Client: How can a small binder grip a site that mixes exposed strand backbone, hydrophobic patches and polar side chains? The target is a Bacillaceae 2'-5' RNA ligase family protein.

Target sequence: MKVEYFIGIVPPEEYLLRIKQFQSRWIHKLGVEPHITLKAQGGLNPDKKWIDKVQRVCDNFKPFQVSINRPKYFGDNILYLSINSSNLHDLHQKIVQEISPSEYLIKKYFELNAFLPHLTLGKNTSMEAYLLDCQKKK

Starting 67-residue minibinder: MLKFTLSKPRTFLITPSFVVFEPDGDDDDDDGRFASDSDSARPVYRTRGRYTILNDDDFELSVERVQ

Predicted complex (target, then binder):
Amino acid sequence: MKVEYFIGIVPPEEYLLRIKQFQSRWIHKLGVEPHITLKAQGGLNPDKKWIDKVQRVCDNFKPFQVSINRPKYFGDNILYLSINSSNLHDLHQKIVQEISPSEYLIKKYFELNAFLPHLTLGKNTSMEAYLLDCQKKK
Amino acid sequence: MLKFTLSKPRTFLITPSFVVFEPDGDDDDDDGRFASDSDSARPVYRTRGRYTILNDDDFELSVERVQ
Repeated sequence: MKVEYFIGIVPPEEYLLRIKQFQSRWIHKLGVEPHITLKAQGGLNPDKKWIDKVQRVCDNFKPFQVSINRPKYFGDNILYLSINSSNLHDLHQKIVQEISPSEYLIKKYFELNAFLPHLTLGKNTSMEAYLLDCQKKK
Repeated sequence: MLKFTLSKPRTFLITPSFVVFEPDGDDDDDDGRFASDSDSARPVYRTRGRYTILNDDDFELSVERVQ
């Protein structure tokens, strides 16, 4: 598997600005726009023919509510904002069904029942190193 | 250890939209639920979403040092 596309939802601009401000102060070296997970890499082939399928699923899905909740760590090193939205889980399921990746890929990427929507803020180790560097500048 | 807090949940309504990301050619040595959290990725396709903010409170992330 050479190319590994993934799909996210970008939060409203007001929230995006505050998240980026926080990241620039406390988190170093994230080179990806803040996003809420929607679909992991499984089955998102380089031919991009699945984009039209995802668009069709989205076009047939009504507006829904998303809640950005408290920060959490995954393991010792990944800081994320937890996401609460039952309809996001439903949208995820419909996209996975439309793409129909193998059961291996579904398990490898923790999709369907194992799907945990989140907005990654950064990796804890990188933040501690960044803060130490900031102290040294004085 | 740093402790991070968000003062209140922030809720919005979205007309379904999405962004497709292309990671920068990394190996797939990440595993777990956060495998899509590459250190860098660029958007290669984006639909426009419409949002309605349902909470007017300020979006406040804060940091404190925990012993």

Consultant: Backbone edges need hydrogen-bond partners, and side chains need neighbors of matching shape and polarity. All structures and outcomes here are expectations from a prediction model, so real binding may differ.

Client: What happens with P9E, Y51F and L54N in the binder?

Consultant: This variant is predicted to bind far more weakly than the start. Glu9 gains a hydrogen bond to target Ser67, but Phe51 lacks the hydroxyl that bonded to target Val10's backbone, and Asn54 only grazes target Gln65. Those losses may outweigh the gain.

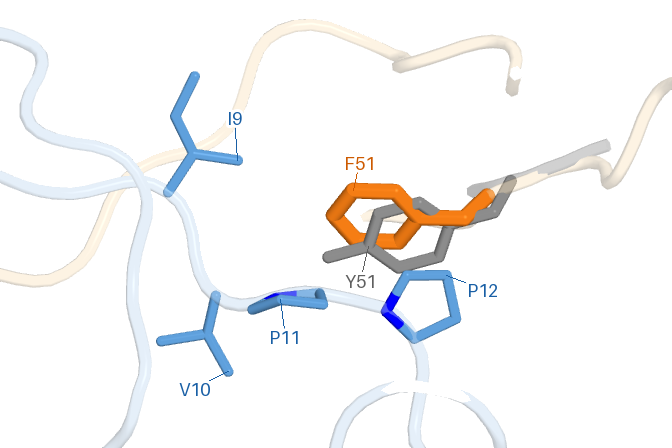
Y51F beside target Ile9, Val10, Pro11 and Pro12, with the old side chain gray, the new orange and the target blue. Only one of the repeated predictions is pictured each time, with dashes for its possible hydrogen bonds; the description keeps to bonds found in a majority of the models.

Client: And F18L, E22V and A41V?

Consultant: They underperform badly in silico, leaving no reliable placement for the binder. Its Phe18 originally lies against target Ile7, Val54, Gln55 and Cys58. Leucine may underfill that space, though any of the three could be responsible.

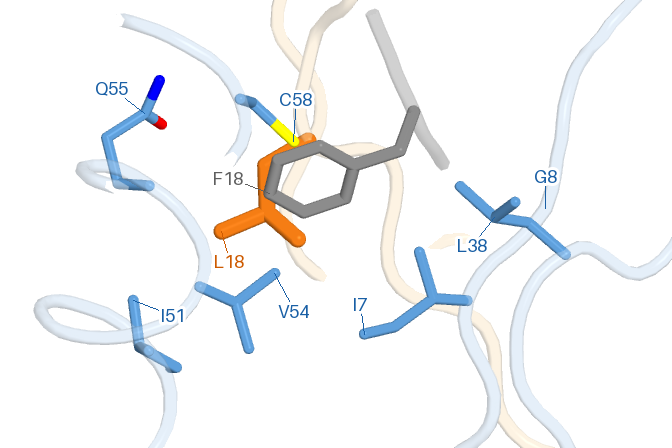
F18L near target Ile7, Val54, Gln55 and Cys58.

Client: What about R33L, Y45R and Y51E?

Consultant: They are expected to reduce affinity. Leu33 adds contact with target Phe74 but cannot keep arginine's hydrogen bond to target Ala114's backbone. Arg45 still meets target Ile51, while Glu51 loses the bond to target Val10.

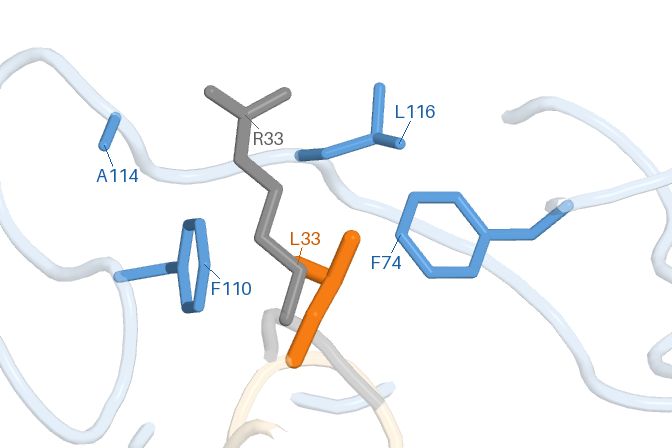
R33L near target Phe74, Phe110, Ala114 and Leu116.

Client: Suppose the substitutions are F12L, A41D and D58Q.

Consultant: That variant is inferior by the score. Leu12 keeps its strand pairing with target Val66 but no longer reaches target Ile36 or Ile68, suggesting an underfilled hydrophobic pocket. Asp41 loses alanine's backbone bond to target Gly31.

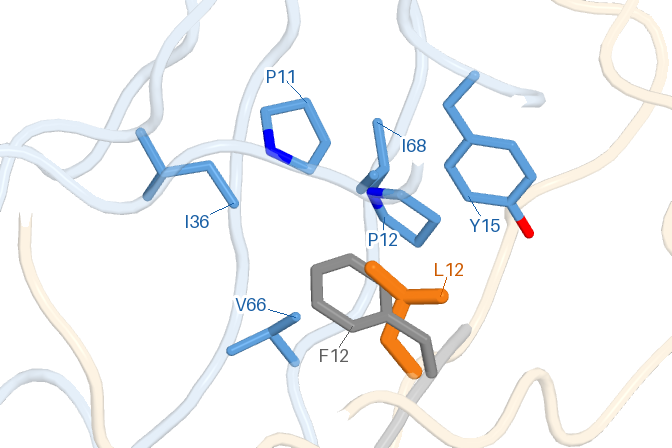
F12L among target Tyr15, Ile36, Val66 and Ile68.

Client: How do F21L, F34A and A41S fare?

Consultant: They are predicted to weaken binding. Leu21 and Ser41 both lose target Val32, and Ala34 gives up the ring's contacts with target Phe74, Ile78, Tyr80, Leu116 and His118. Less buried hydrophobic surface is a plausible cause.

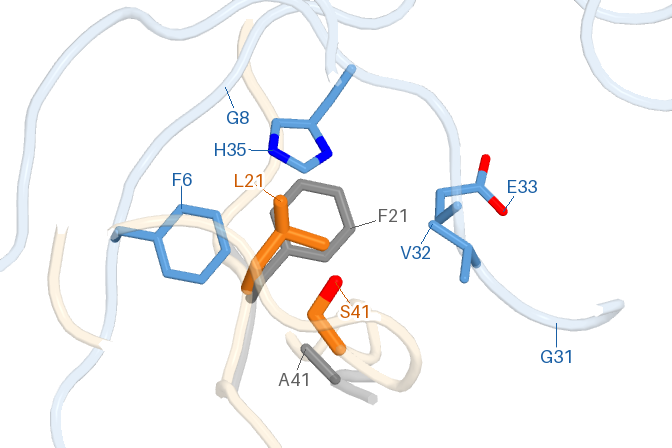
F21L and A41S near target Phe6, Gly31, Val32 and His35.

Client: And P9L, P16N and F21K?

Consultant: Expected affinity falls sharply, and no dependable complex emerges. Lysine would bring charge where binder Phe21 meets target Phe6 and Val32, and asparagine would replace a rigid proline touching target Cys58 and Phe61. Either might be disruptive.

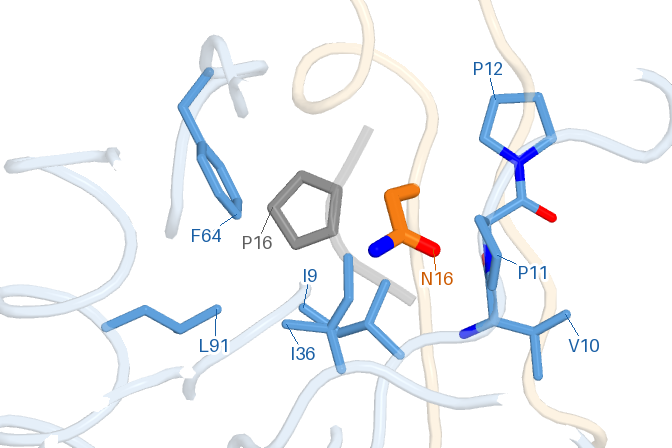
P16N, with the variant laid onto the earlier design's pose, near target Ile9, Val10, Ile36 and Phe64.

Client: What of F12M, V19L and F21Y?

Consultant: This variant is far inferior by the score, with its position on the target uncertain. All three alter binder residues paired with target strands, at Val66, Gly8 and Phe6 respectively, where even conservative changes may fit poorly.

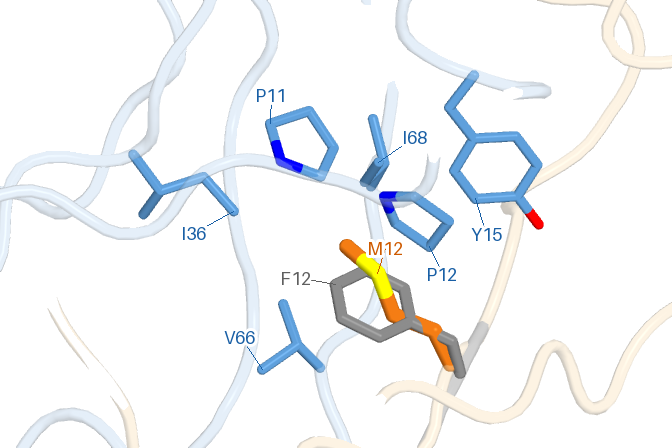
F12M near target Pro12, Tyr15, Ile36 and Val66.

Client: How about F21S, D37T and Y45N?

Consultant: They are predicted to weaken binding greatly, and the model finds no convincing arrangement. Two binder rings disappear, along with the carboxylate of Asp37, which hydrogen-bonds to target His118 and Thr120. Their separate costs are unknown.

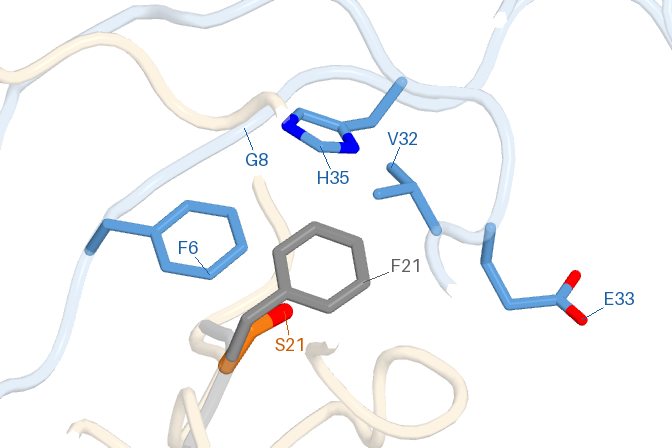
F21S near target Phe6, Val32 and His35.

Client: What do L2F, I14T and P23F do?

Consultant: The variant is predicted to bind more tightly and becomes the best design so far. Unlike proline, Phe23 has a backbone NH to donate. It pairs with target Glu4 and adds contacts with target Tyr5 and Gln41, while binder Gly25 bonds to target Lys2. Phe2 and Thr14 keep their predecessors' partners, so longer strand pairing is a likely, though not isolated, explanation.

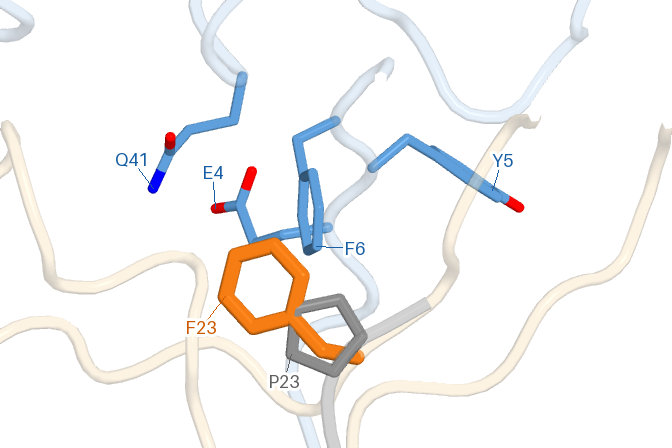
P23F beside target Glu4, Tyr5, Phe6 and Gln41.

Client: Building on that, what about F12D, L13S and F34N?

Consultant: They underperform severely in silico, and the binder shifts. Asp12 and Ser13 lose steady contact with the target, and Asn34 retains only target Ile78. These polar side chains probably suit the hydrophobic patches poorly.

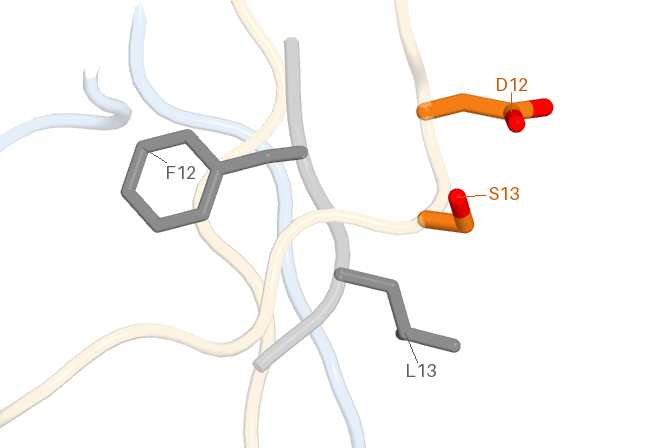
F12D and L13S, with the old binder laid onto the new pose and no target residue close enough to draw.

Client: And R10Q, S36G and F59L?

Consultant: These are expected to enhance affinity and carry forward into the best design so far. Gln10's amide adds a hydrogen bond to target Tyr15, Leu59 still covers target Tyr15, Arg18 and Ile19, and Gly36 eases away from target Phe6. Binder Asp58 also gains a salt bridge with target Arg18. The new polar pairings may explain the gain.

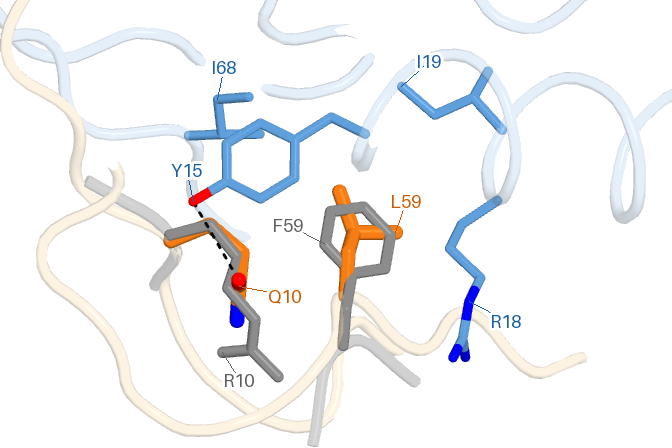
F59L and R10Q near target Tyr15, Arg18, Ile19 and Ile68.

Client: What comes of S38P, D39R and V44I?

Consultant: Predicted binding is about unchanged, so they are not kept. Pro38 meets target Phe6, Arg39 makes a backbone bond to target Gly31, and Ile44 reaches target Tyr5 and Lys48. Binder Asp37 loses its bond to target His35, perhaps offsetting this.

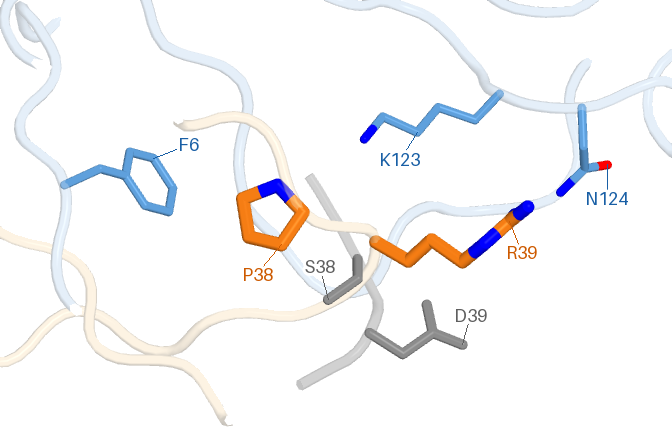
D39R and S38P, with the old binder laid onto the new pose, near target Phe6, Lys123 and Asn124.

Client: And R33P, D39R and D58P?

Consultant: The variant ties in silico and is set aside. Pro33 touches target Phe74 and Phe110 without the bond to target Ala114, and Pro58 stays against target Arg18 without the salt bridge. Neither polar link appears essential.

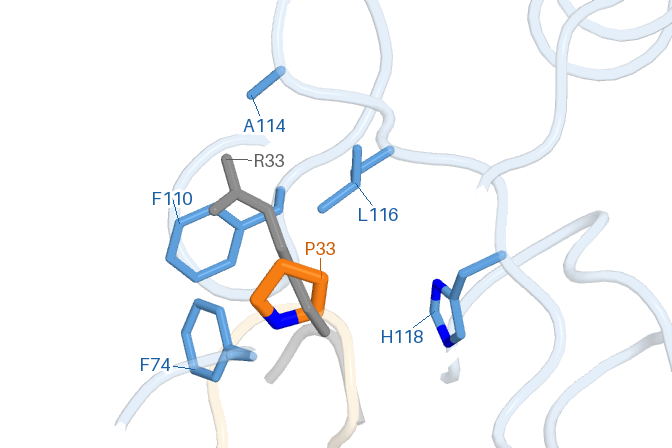
R33P near target Phe74, Phe110 and Ala114.

Client: What if R33P and D58P come with E60R?

Consultant: Expected affinity hardly moves, and the best design so far stays. Both prolines again forgo the polar links, though Pro33 now retains target Leu116. Arg60 has no steady partner, but glutamate only brushed target Arg18 anyway.

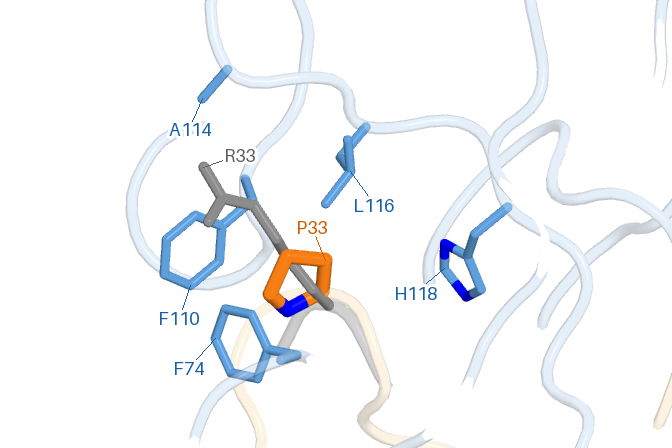
R33P beside target Phe74, Phe110 and Leu116.

Client: How about L13V, R33P and Y45H?

Consultant: They are level by the score and are not adopted. Val13 trades target Phe64 for Gln65, and His45 keeps target Ile51 but loses tyrosine's hydrogen bond to target Gln55. Pro33 again lies against the hydrophobic patch, and binder Asp31 gains a possibly compensating salt bridge with target Lys123.

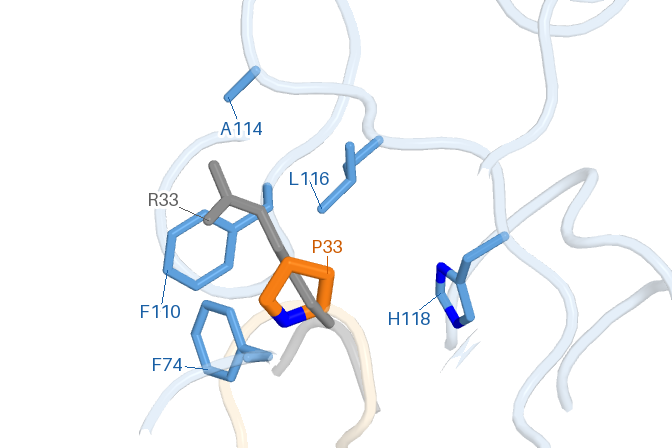
R33P near target Phe110, Leu116 and His118.

Client: And F12M, V19L and R46L?

Consultant: Binding is predicted to be much weaker. Met12 misses target Ile36 and Ile68, Leu19 fits less closely against target Gly8, and Leu46 cannot form arginine's salt bridge with target Glu33. F12M and V19L also fared badly together earlier, which casts suspicion on that pair.

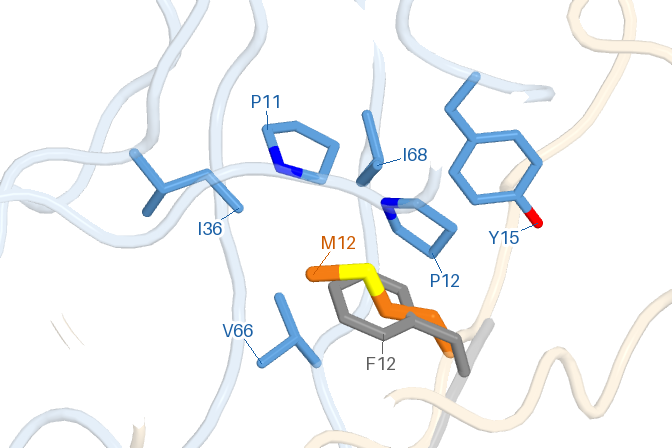
F12M among target Tyr15, Ile36, Val66 and Ile68.

Client: What about F2Y, D31N and D37E?

Consultant: They make little difference to expected affinity and are left out. Tyr2 touches less of the helix around target Leu131, and Asn31 still meets target Phe74. Glu37 keeps a carboxylate bonded to target Thr120 while switching from target His35 to His118, so either acid seems to fit.

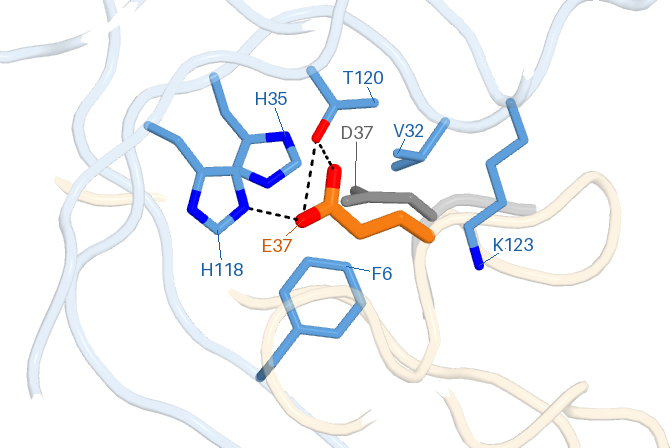
D37E near target His35, His118, Thr120 and Lys123.

Client: And F12L, F21Y and S38D?

Consultant: This variant underperforms in silico. Tyr21 keeps phenylalanine's contacts and adds a hydrogen bond to target Glu33, and Asp38 stays peripheral. Leu12 again falls short of target Ile36 and Ile68, making it the likeliest cause.

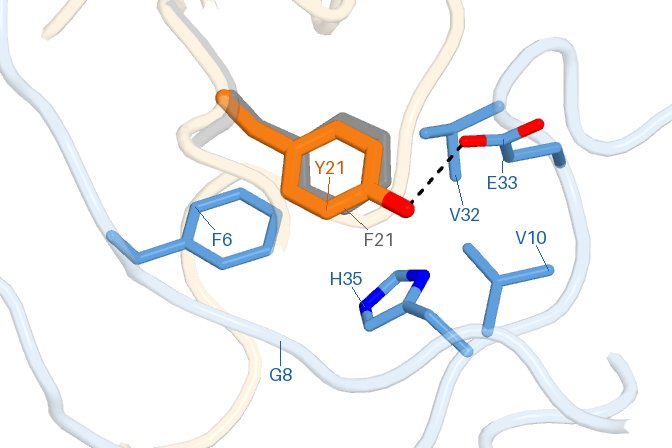
F21Y near target Phe6, Val32, Glu33 and His35.

Client: Which design is best overall?

Consultant: The one combining L2F, I14T and P23F with R10Q, S36G and F59L. It is predicted to bind far more tightly than the start, with a confidently modelled interface.

Final sequence: MFKFTLSKPQTFLTTPSFVVFEFDGDDDDDDGRFAGDSDSARPVYRTRGRYTILNDDDLELSVERVQ

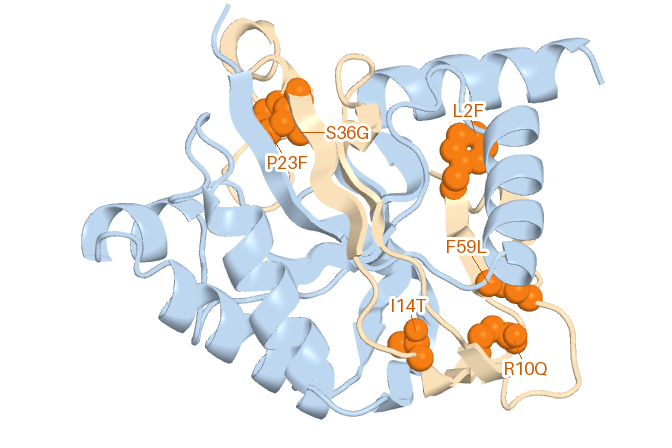
The final complex, with the target pale blue, the binder pale orange and side chains that differ from the start as orange spheres.

Client: So what does this target want from a binder?

Consultant: The predictions favor backbone pairing along two target strands, through binder positions 10, 12 and 14 on one and 19, 21 and 23 on the other. They favor phenylalanine at binder positions 12, 18, 21, 23 and 34 for hydrophobic cover, and valine at 19.

Favored polar partners on the binder are Gln10 for target Tyr15, an acid at 37 for target Thr120 and its neighboring histidines, Arg46 for target Glu33, and Tyr51 for the backbone near target Pro12. Binder loop positions 33, 39 and 58 look more tolerant.

Because substitutions come in groups, each assignment is an inference. The predictions chiefly argue against shrinking the buried rings, especially binder Phe12, putting polar or charged side chains in their place, or replacing binder Ala41 beside target Phe6 and Val32 with something larger.